# Reshaping an antibody interface on a FecR domain protein

The binder covers a surface of β-strands and adjoining loops, where hydrophobic side chains lie among arginines and a lysine. This surface belongs to a FecR protein domain-containing protein from Pseudomonadaceae, and the binder is an antibody Fv. All structures here are computed, and every effect on binding is a prediction rather than a measurement.

Target sequence: MPEVIGLVRSVDGASRFINRGQVAPVRLGQALVVGAVLETDQGRLGLALNDGTRLVLGPDSRLRLAAFEFAPARRALGFRARLERGSLYLKGGELTRLAEAALRIDTADGQVTLDGAAGVLVRAGR

Starting design: VH: EVTLKESGPALVKPTQTLTLTCTFSGFSLSTSYDDFGWIRQPPGKALEWLANIDYRDRKYYNPSLKNRLTISKDTSKNQVVLTMTNMDPVDTATYYCAREYQPMFDVWGQGTMVTVSS VL: DIQMTQSPSSLSASVGDRVTITCLASEDIGYDLAWYQQKPGKAPKLLIYATAFLQSGVPSRFSGSGSGTDYTLTISSLQPEDFATYYCQQDYSNAYTFGGGTKVEIK

Modelled complex:
Amino acid sequence: MPEVIGLVRSVDGASRFINRGQVAPVRLGQALVVGAVLETDQGRLGLALNDGTRLVLGPDSRLRLAAFEFAPARRALGFRARLERGSLYLKGGELTRLAEAALRIDTADGQVTLDGAAGVLVRAGR
Amino acid sequence: EVTLKESGPALVKPTQTLTLTCTFSGFSLSTSYDDFGWIRQPPGKALEWLANIDYRDRKYYNPSLKNRLTISKDTSKNQVVLTMTNMDPVDTATYYCAREYQPMFDVWGQGTMVTVSS
Amino acid sequence: DIQMTQSPSSLSASVGDRVTITCLASEDIGYDLAWYQQKPGKAPKLLIYATAFLQSGVPSRFSGSGSGTDYTLTISSLQPEDFATYYCQQDYSNAYTFGGGTKVEIK
């Protein structure tokens, strides 16, 4: 059973949730799971992860949720995603407060880690 | 369409407590993941943020005013409420409520002018 | 408390001009910056969030850039409807602050 790692907080414009080969429109409150892909057309998506990490997926964007662990008692702390296209803003929650380099975004051009309070803007070329 | 409307007294005397209400149309506060805030603007002056309440009911206040401010939600009335104590003529301003999506205020009410005068 | 300093406080420009407005933060705020437009008697309107993302419905002549402490709003070709006051706002901290505003006037 896939573990829910967050939810969609805002939907602006058309977007798709892709999981295990199934494609559906994104809905407000949509549960997020590892392995899912979010894809936007001209609008954007706001996401919140269970640790309070906030993401905004910009227009014409495709984001793959690769890993998420938020178990402070076991020191299992991390979030990884791949921005395959477009733009992503993220601002860390408890993960970045509790662990260094806990958030990582991969692109074709490299990786970006977030280990402070300031938000980060990531862009992916194609 | 989502709209926000501020309501409250247009005139308040010094030392009195101001209560402002933001009423929402086009969505339900009980099912919303939005955050909300209050911002004021004295005539001819810059914007000043007052308070926010997030979707998890955490509250944040302007540090210079936090002893005077209380923000709350009333989901049964679909409202967000701001209370500001010990009003003074320098608090004369237009007061706006606004919705916050992913740390920006994307939908604003039209504002309500509050004059503090004896 | 993070202070946001806008410059200039006002400027005069002609239709078609490239206009640049600067916002300086008192400390590193990363990409946690928004820009608003306000016309007289109206509520502010969000233009740009996360330093560079255009809000839906905002014309492409508006753009934002910067990081750290230095941020810029650019209007590539000023239009008559762009005469307004512009505000930056940081949301890095839980105590948001606005810049003092930049009034853009017709020359």

Numbering runs sequentially along each chain. Binder residues are labelled heavy or light, and unlabelled residues belong to the target. At the start, heavy Y33, heavy D35 and heavy Y55 surround R9, while the light chain covers Y89, K91 and the A117–G119 loop. Each mutant is made from, and compared with, the best design so far, called the working design.

## The target loop and the heavy CDR3

Light Y31N with light Y92W is predicted to bind much worse. Originally, light Y31 lies against Y89 and G119–L121, sharing a backbone hydrogen bond with G119, while light Y92 covers A117 and A118. The mutant cannot be placed reliably, so its contacts offer no explanation.

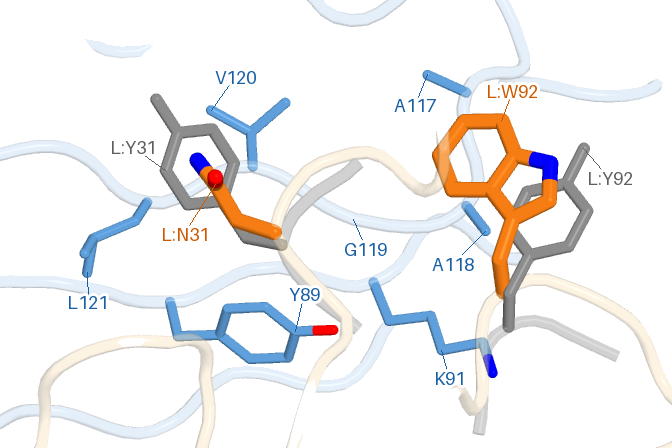
Light Y31N and light Y92W near target Y89, K91 and A117–L121, with old side chains gray, new ones orange and target residues blue. Dashes in these pictures mark polar contacts in a single prediction; the discussion ignores those that don't recur across predictions.

Heavy Y101F with heavy M104W raises predicted affinity and becomes the working design. Heavy F101 keeps the tyrosine's contact with S10 and adds R44 and G46. Heavy W104 reaches V56 and Y89, where methionine makes no lasting contact. Broader packing plausibly explains the gain, though either mutation could supply it.

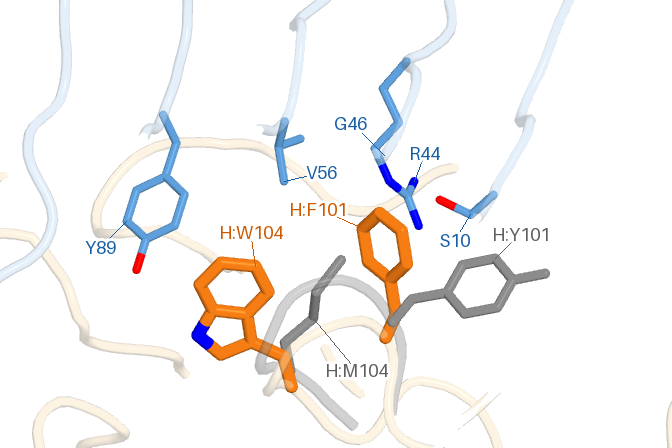
Heavy Y101F and heavy M104W beside target S10, R44, G46, V56 and Y89.

With heavy F101I, light Y31I and light Y92W, predicted affinity is much lower. The isoleucines replace rings that meet S10 and R44 on the heavy side and Y89 and L121 on the light side. Lost aromatic packing may matter, but the new complex is too uncertain to tell.

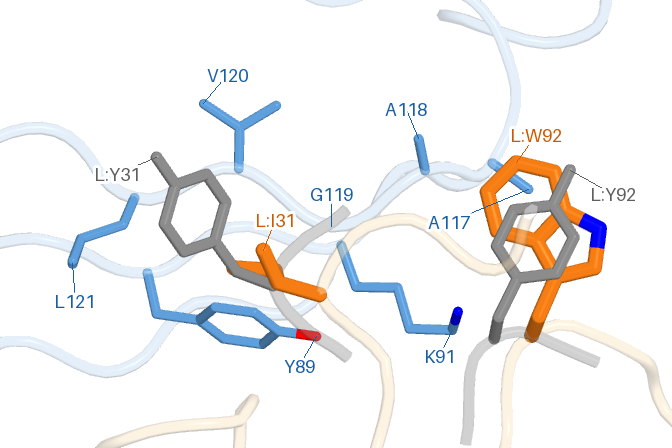
Light Y31I and light Y92W with target Y89, K91 and A117–L121.

The mutant carrying light D32R and light Y92V is predicted to bind far worse. Light D32 normally forms a salt bridge with K91 and hydrogen bonds with Y89 and the G119 backbone. Arginine would bring like charges together, and valine offers A117 and A118 less surface. Both remain inferences, since no dependable binding geometry emerges.

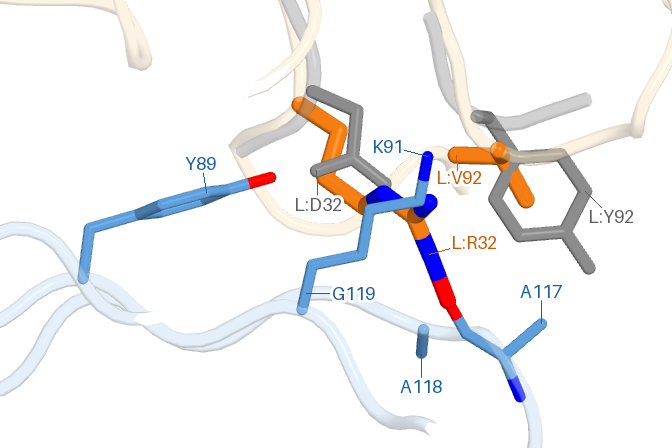
Light D32R and light Y92V near target Y89, K91 and A117–G119.

Combining heavy F101D with light G30W sharply lowers predicted affinity. Aspartate removes the ring lying against S10, R44 and G46, while tryptophan adds bulk where glycine only grazes A118 and G119. The mutant's placement is unresolved, leaving the cause open.

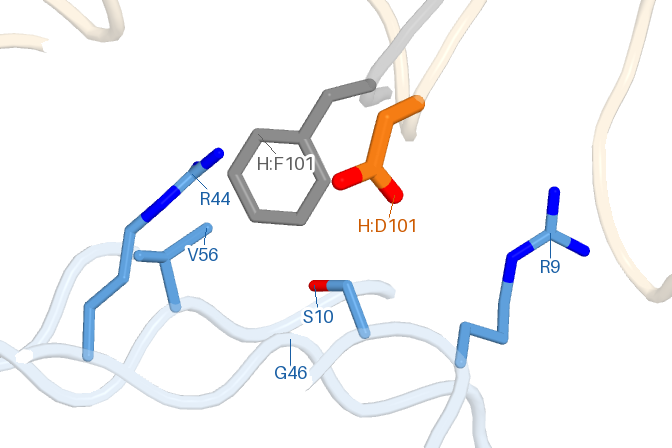
Heavy F101D among target R9, S10, R44, G46 and V56.

## The light chain around Y89 and K91

Light D91S with light Y92M is predicted to bind much better, and both mutations are carried forward. The contacts do little to explain this. Light M92, like the tyrosine, meets A117 and A118 and bonds to K91 through its backbone. Light D91 brushes R54, Y89 and K91, and serine brushes only K91. Perhaps it helps to remove a charge that lacks a firm partner.

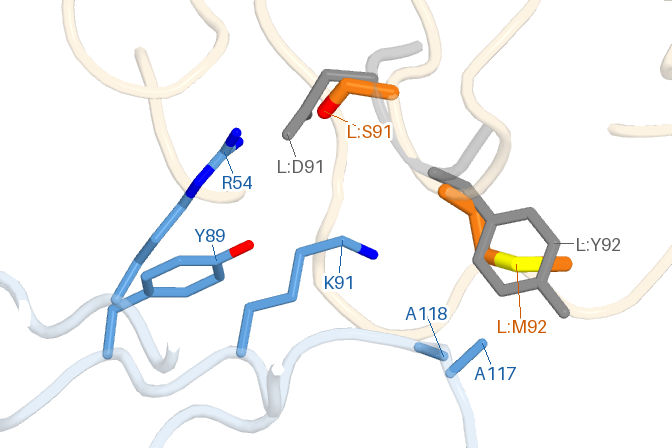
Light Y92M and light D91S beside target R54, Y89, K91, A117 and A118.

For heavy E100N, light Y31N and light S56H together, predicted affinity is lower, so the working design stands. Light N31 retains Y89, L121 and the backbone bond to G119, and gains further hydrogen bonding there, but loses packing against G119 and V120. Heavy position 100 has no stable target contact in either form, and light position 56 stays at the fringe of D12.

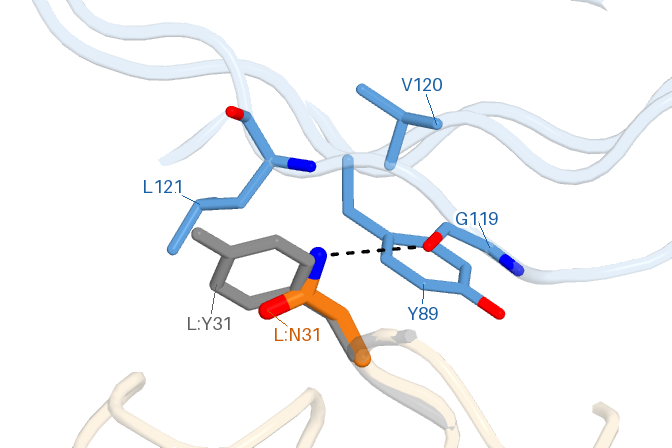
Light Y31N against target Y89 and G119–L121.

Heavy D35E, light D32S and light M92Y give a mutant predicted to bind much worse. Heavy E35 keeps the R9 salt bridge and adds one to R54, light S91 gains a backbone bond to K91, and light Y92 matches methionine's contacts. Light S32, however, holds only Y89, losing the K91 salt bridge and the bond to G119. Light Y31 also lets go of G119, and heavy F101 of V56. These losses appear to outweigh the gains.

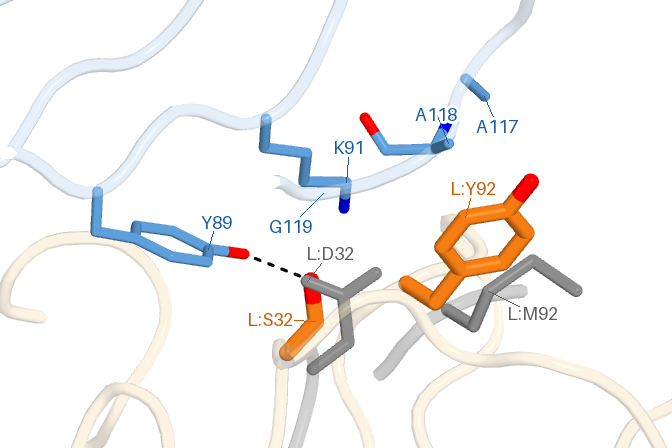
Light M92Y and light D32S with target Y89, K91 and A117–G119.

Pairing heavy Y33F with light D32Y leaves predicted affinity far lower. The first removes a hydroxyl from the residue covering L7, R9, L28 and G29, and the second replaces K91's acidic partner with a bulky ring. The latter is chemically more drastic, but without a trustworthy model of the complex their effects cannot be traced.

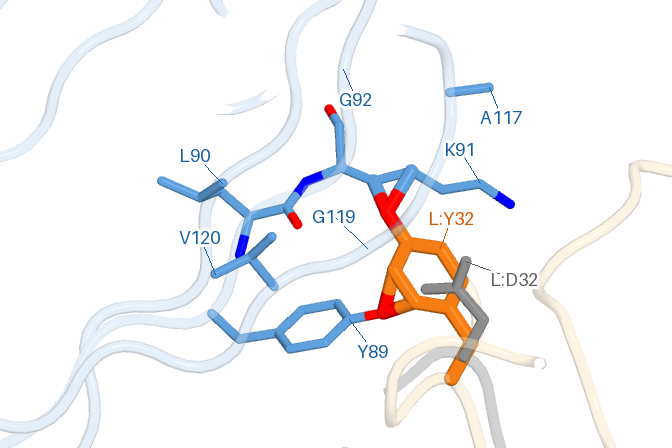
Light D32Y near target Y89–G92, A117, G119 and V120.

## The central strands and the loop beside them

The combination of heavy P103L, light Y31N and light S56H is predicted to bind better and becomes the working design. Where proline only skims R54, heavy L103 rests against R54, Y89 and K91. Neighbouring heavy Q102 gains hydrogen bonds to R9 and the backbones of L47 and L55, possibly because the loop is less constrained. Light N31 trades packing against G119 for a hydrogen bond to the L121 backbone, and light H56 makes no persistent contact. The same light mutations fare worse alongside heavy E100N, which points toward heavy P103L, although it is not tested alone.

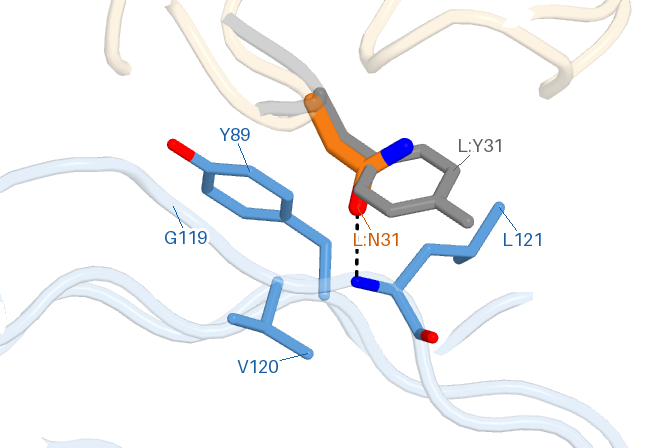
Light Y31N beside target Y89, G119, V120 and L121.

With heavy L103V, light N31L and light F53E, predicted affinity falls steeply. Every mutated position loses contact with Y89, and light L31 also lacks the bond to L121. Light E53 gains a salt bridge with R123 but abandons the patch of V56, S87–Y89 and L121 that phenylalanine covers. The charge pair seems a poor substitute for this packing.

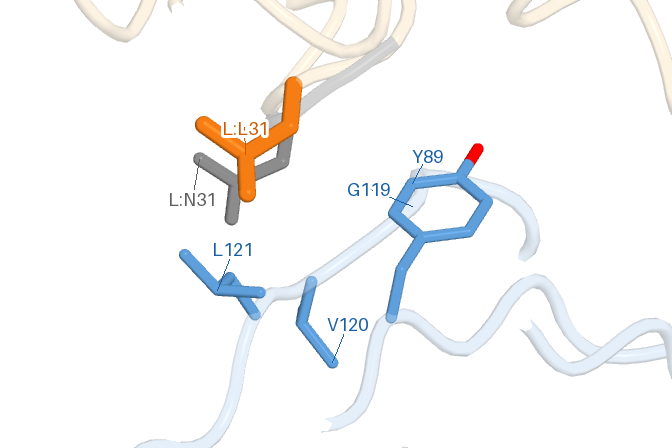
Light N31L with target Y89 and G119–L121.

Light I29L with light S91D is predicted to bind much worse. Their marginal contacts, with A118 and K91 respectively, are unchanged, yet heavy L103 loses Y89 and light F53 loses L88. The effect looks indirect. It fits the earlier suspicion about aspartate at light 91, though leucine could also disturb its own loop.

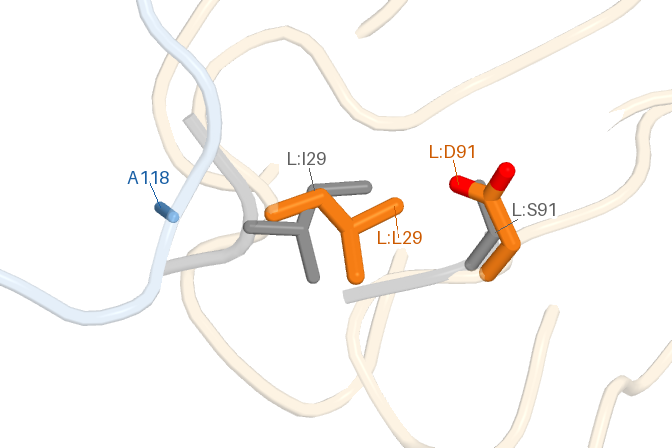
Light I29L and light S91D with target A118.

## The R9 patch and the span to K91

After heavy Y33D and heavy Y55I, predicted affinity is far lower. Heavy D33 keeps only a faint contact with R9, giving up L7, L28, G29 and the backbone bond, and heavy I55 no longer holds R9. Heavy Q102 also loses its bonds to R9 and L55. An extra negative charge apparently cannot replace the rings around this arginine.

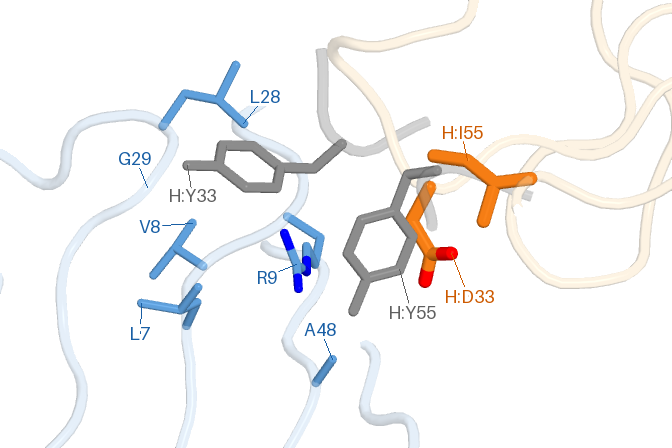
Heavy Y33D and heavy Y55I near target L7–R9, L28, G29 and A48.

The mutant with heavy Q102I, heavy L103Q and light D32Y is predicted to bind far worse. No reliable arrangement is found, so only chemistry suggests why. Isoleucine cannot reproduce glutamine's side-chain hydrogen bonds, heavy Q103 puts a polar group where leucine meets Y89, and light Y32 again removes the charge facing K91.

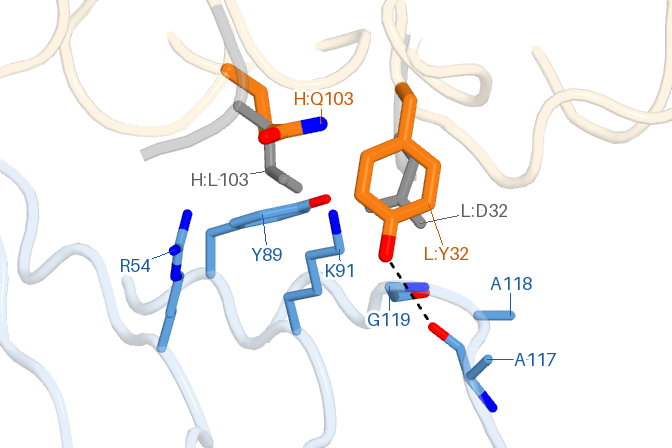
Light D32Y and heavy L103Q among target R54, Y89, K91 and A117–G119.

Heavy Y33M with light G30R gives much lower predicted affinity. Heavy M33 preserves the tyrosine's contacts except L28, and light R30 engages A118 and the G119 backbone more firmly than glycine does. The cost may lie elsewhere: heavy Q102 loses its bond to R9, heavy L103 leaves R54, and light N31 leaves Y89.

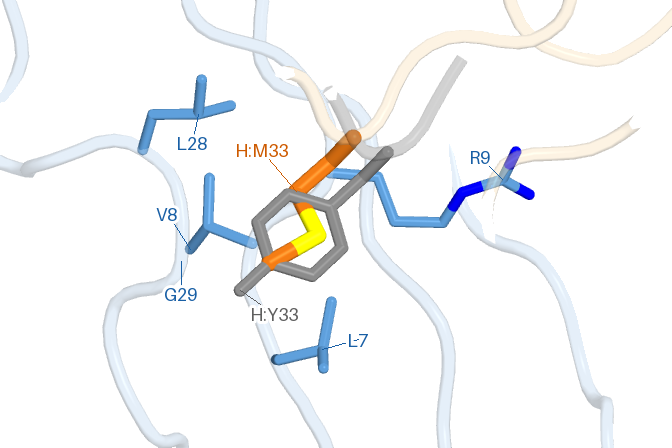
Heavy Y33M beside target L7–R9, L28 and G29.

## The whole interface

The best design carries heavy Y101F, P103L and M104W with light Y31N, S56H, D91S and Y92M. It is predicted to bind much better than the starting design, and its interface is modelled with confidence.

Final design: VH: EVTLKESGPALVKPTQTLTLTCTFSGFSLSTSYDDFGWIRQPPGKALEWLANIDYRDRKYYNPSLKNRLTISKDTSKNQVVLTMTNMDPVDTATYYCAREFQLWFDVWGQGTMVTVSS VL: DIQMTQSPSSLSASVGDRVTITCLASEDIGNDLAWYQQKPGKAPKLLIYATAFLQHGVPSRFSGSGSGTDYTLTISSLQPEDFATYYCQQSMSNAYTFGGGTKVEIK

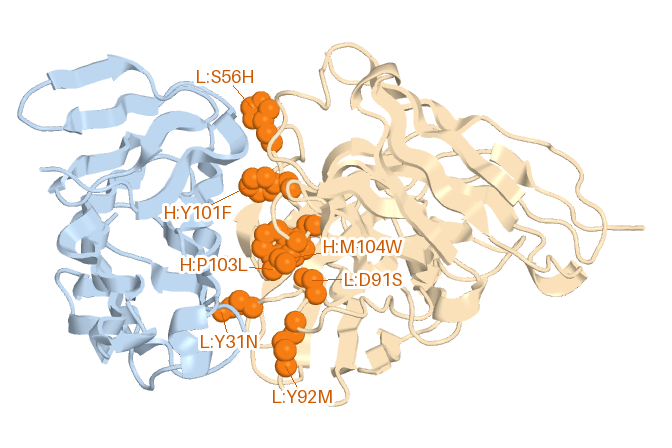
The final complex, with the target pale blue, the binder pale orange and side chains that differ from the start as orange spheres.

The predictions favor a binder that combines well-placed acids with close packing. Around R9, this means the aspartate at heavy 35 and tyrosines at heavy 33 and 55. Light D32 pairs with K91 while bonding to Y89 and G119, and heavy D106 pairs with R44, supported by light Y49 and light Q55.

Across the strands, the predictions favor large hydrophobic side chains: heavy F101 near R44 and V56, and heavy L103, heavy W104 and light F53 around Y89. The amides of heavy Q102 and light N31 bond to the target's backbone, although tyrosine also serves at light 31. Small, neutral light S91 is favored together with light M92.

The changes to avoid are replacing light D32, exchanging interface rings for acids, and placing bulk at light 30 or aspartate at light 91. Each is seen only alongside other mutations, but together they suggest that a new contact seldom repays disturbing the networks around R9, Y89 and K91.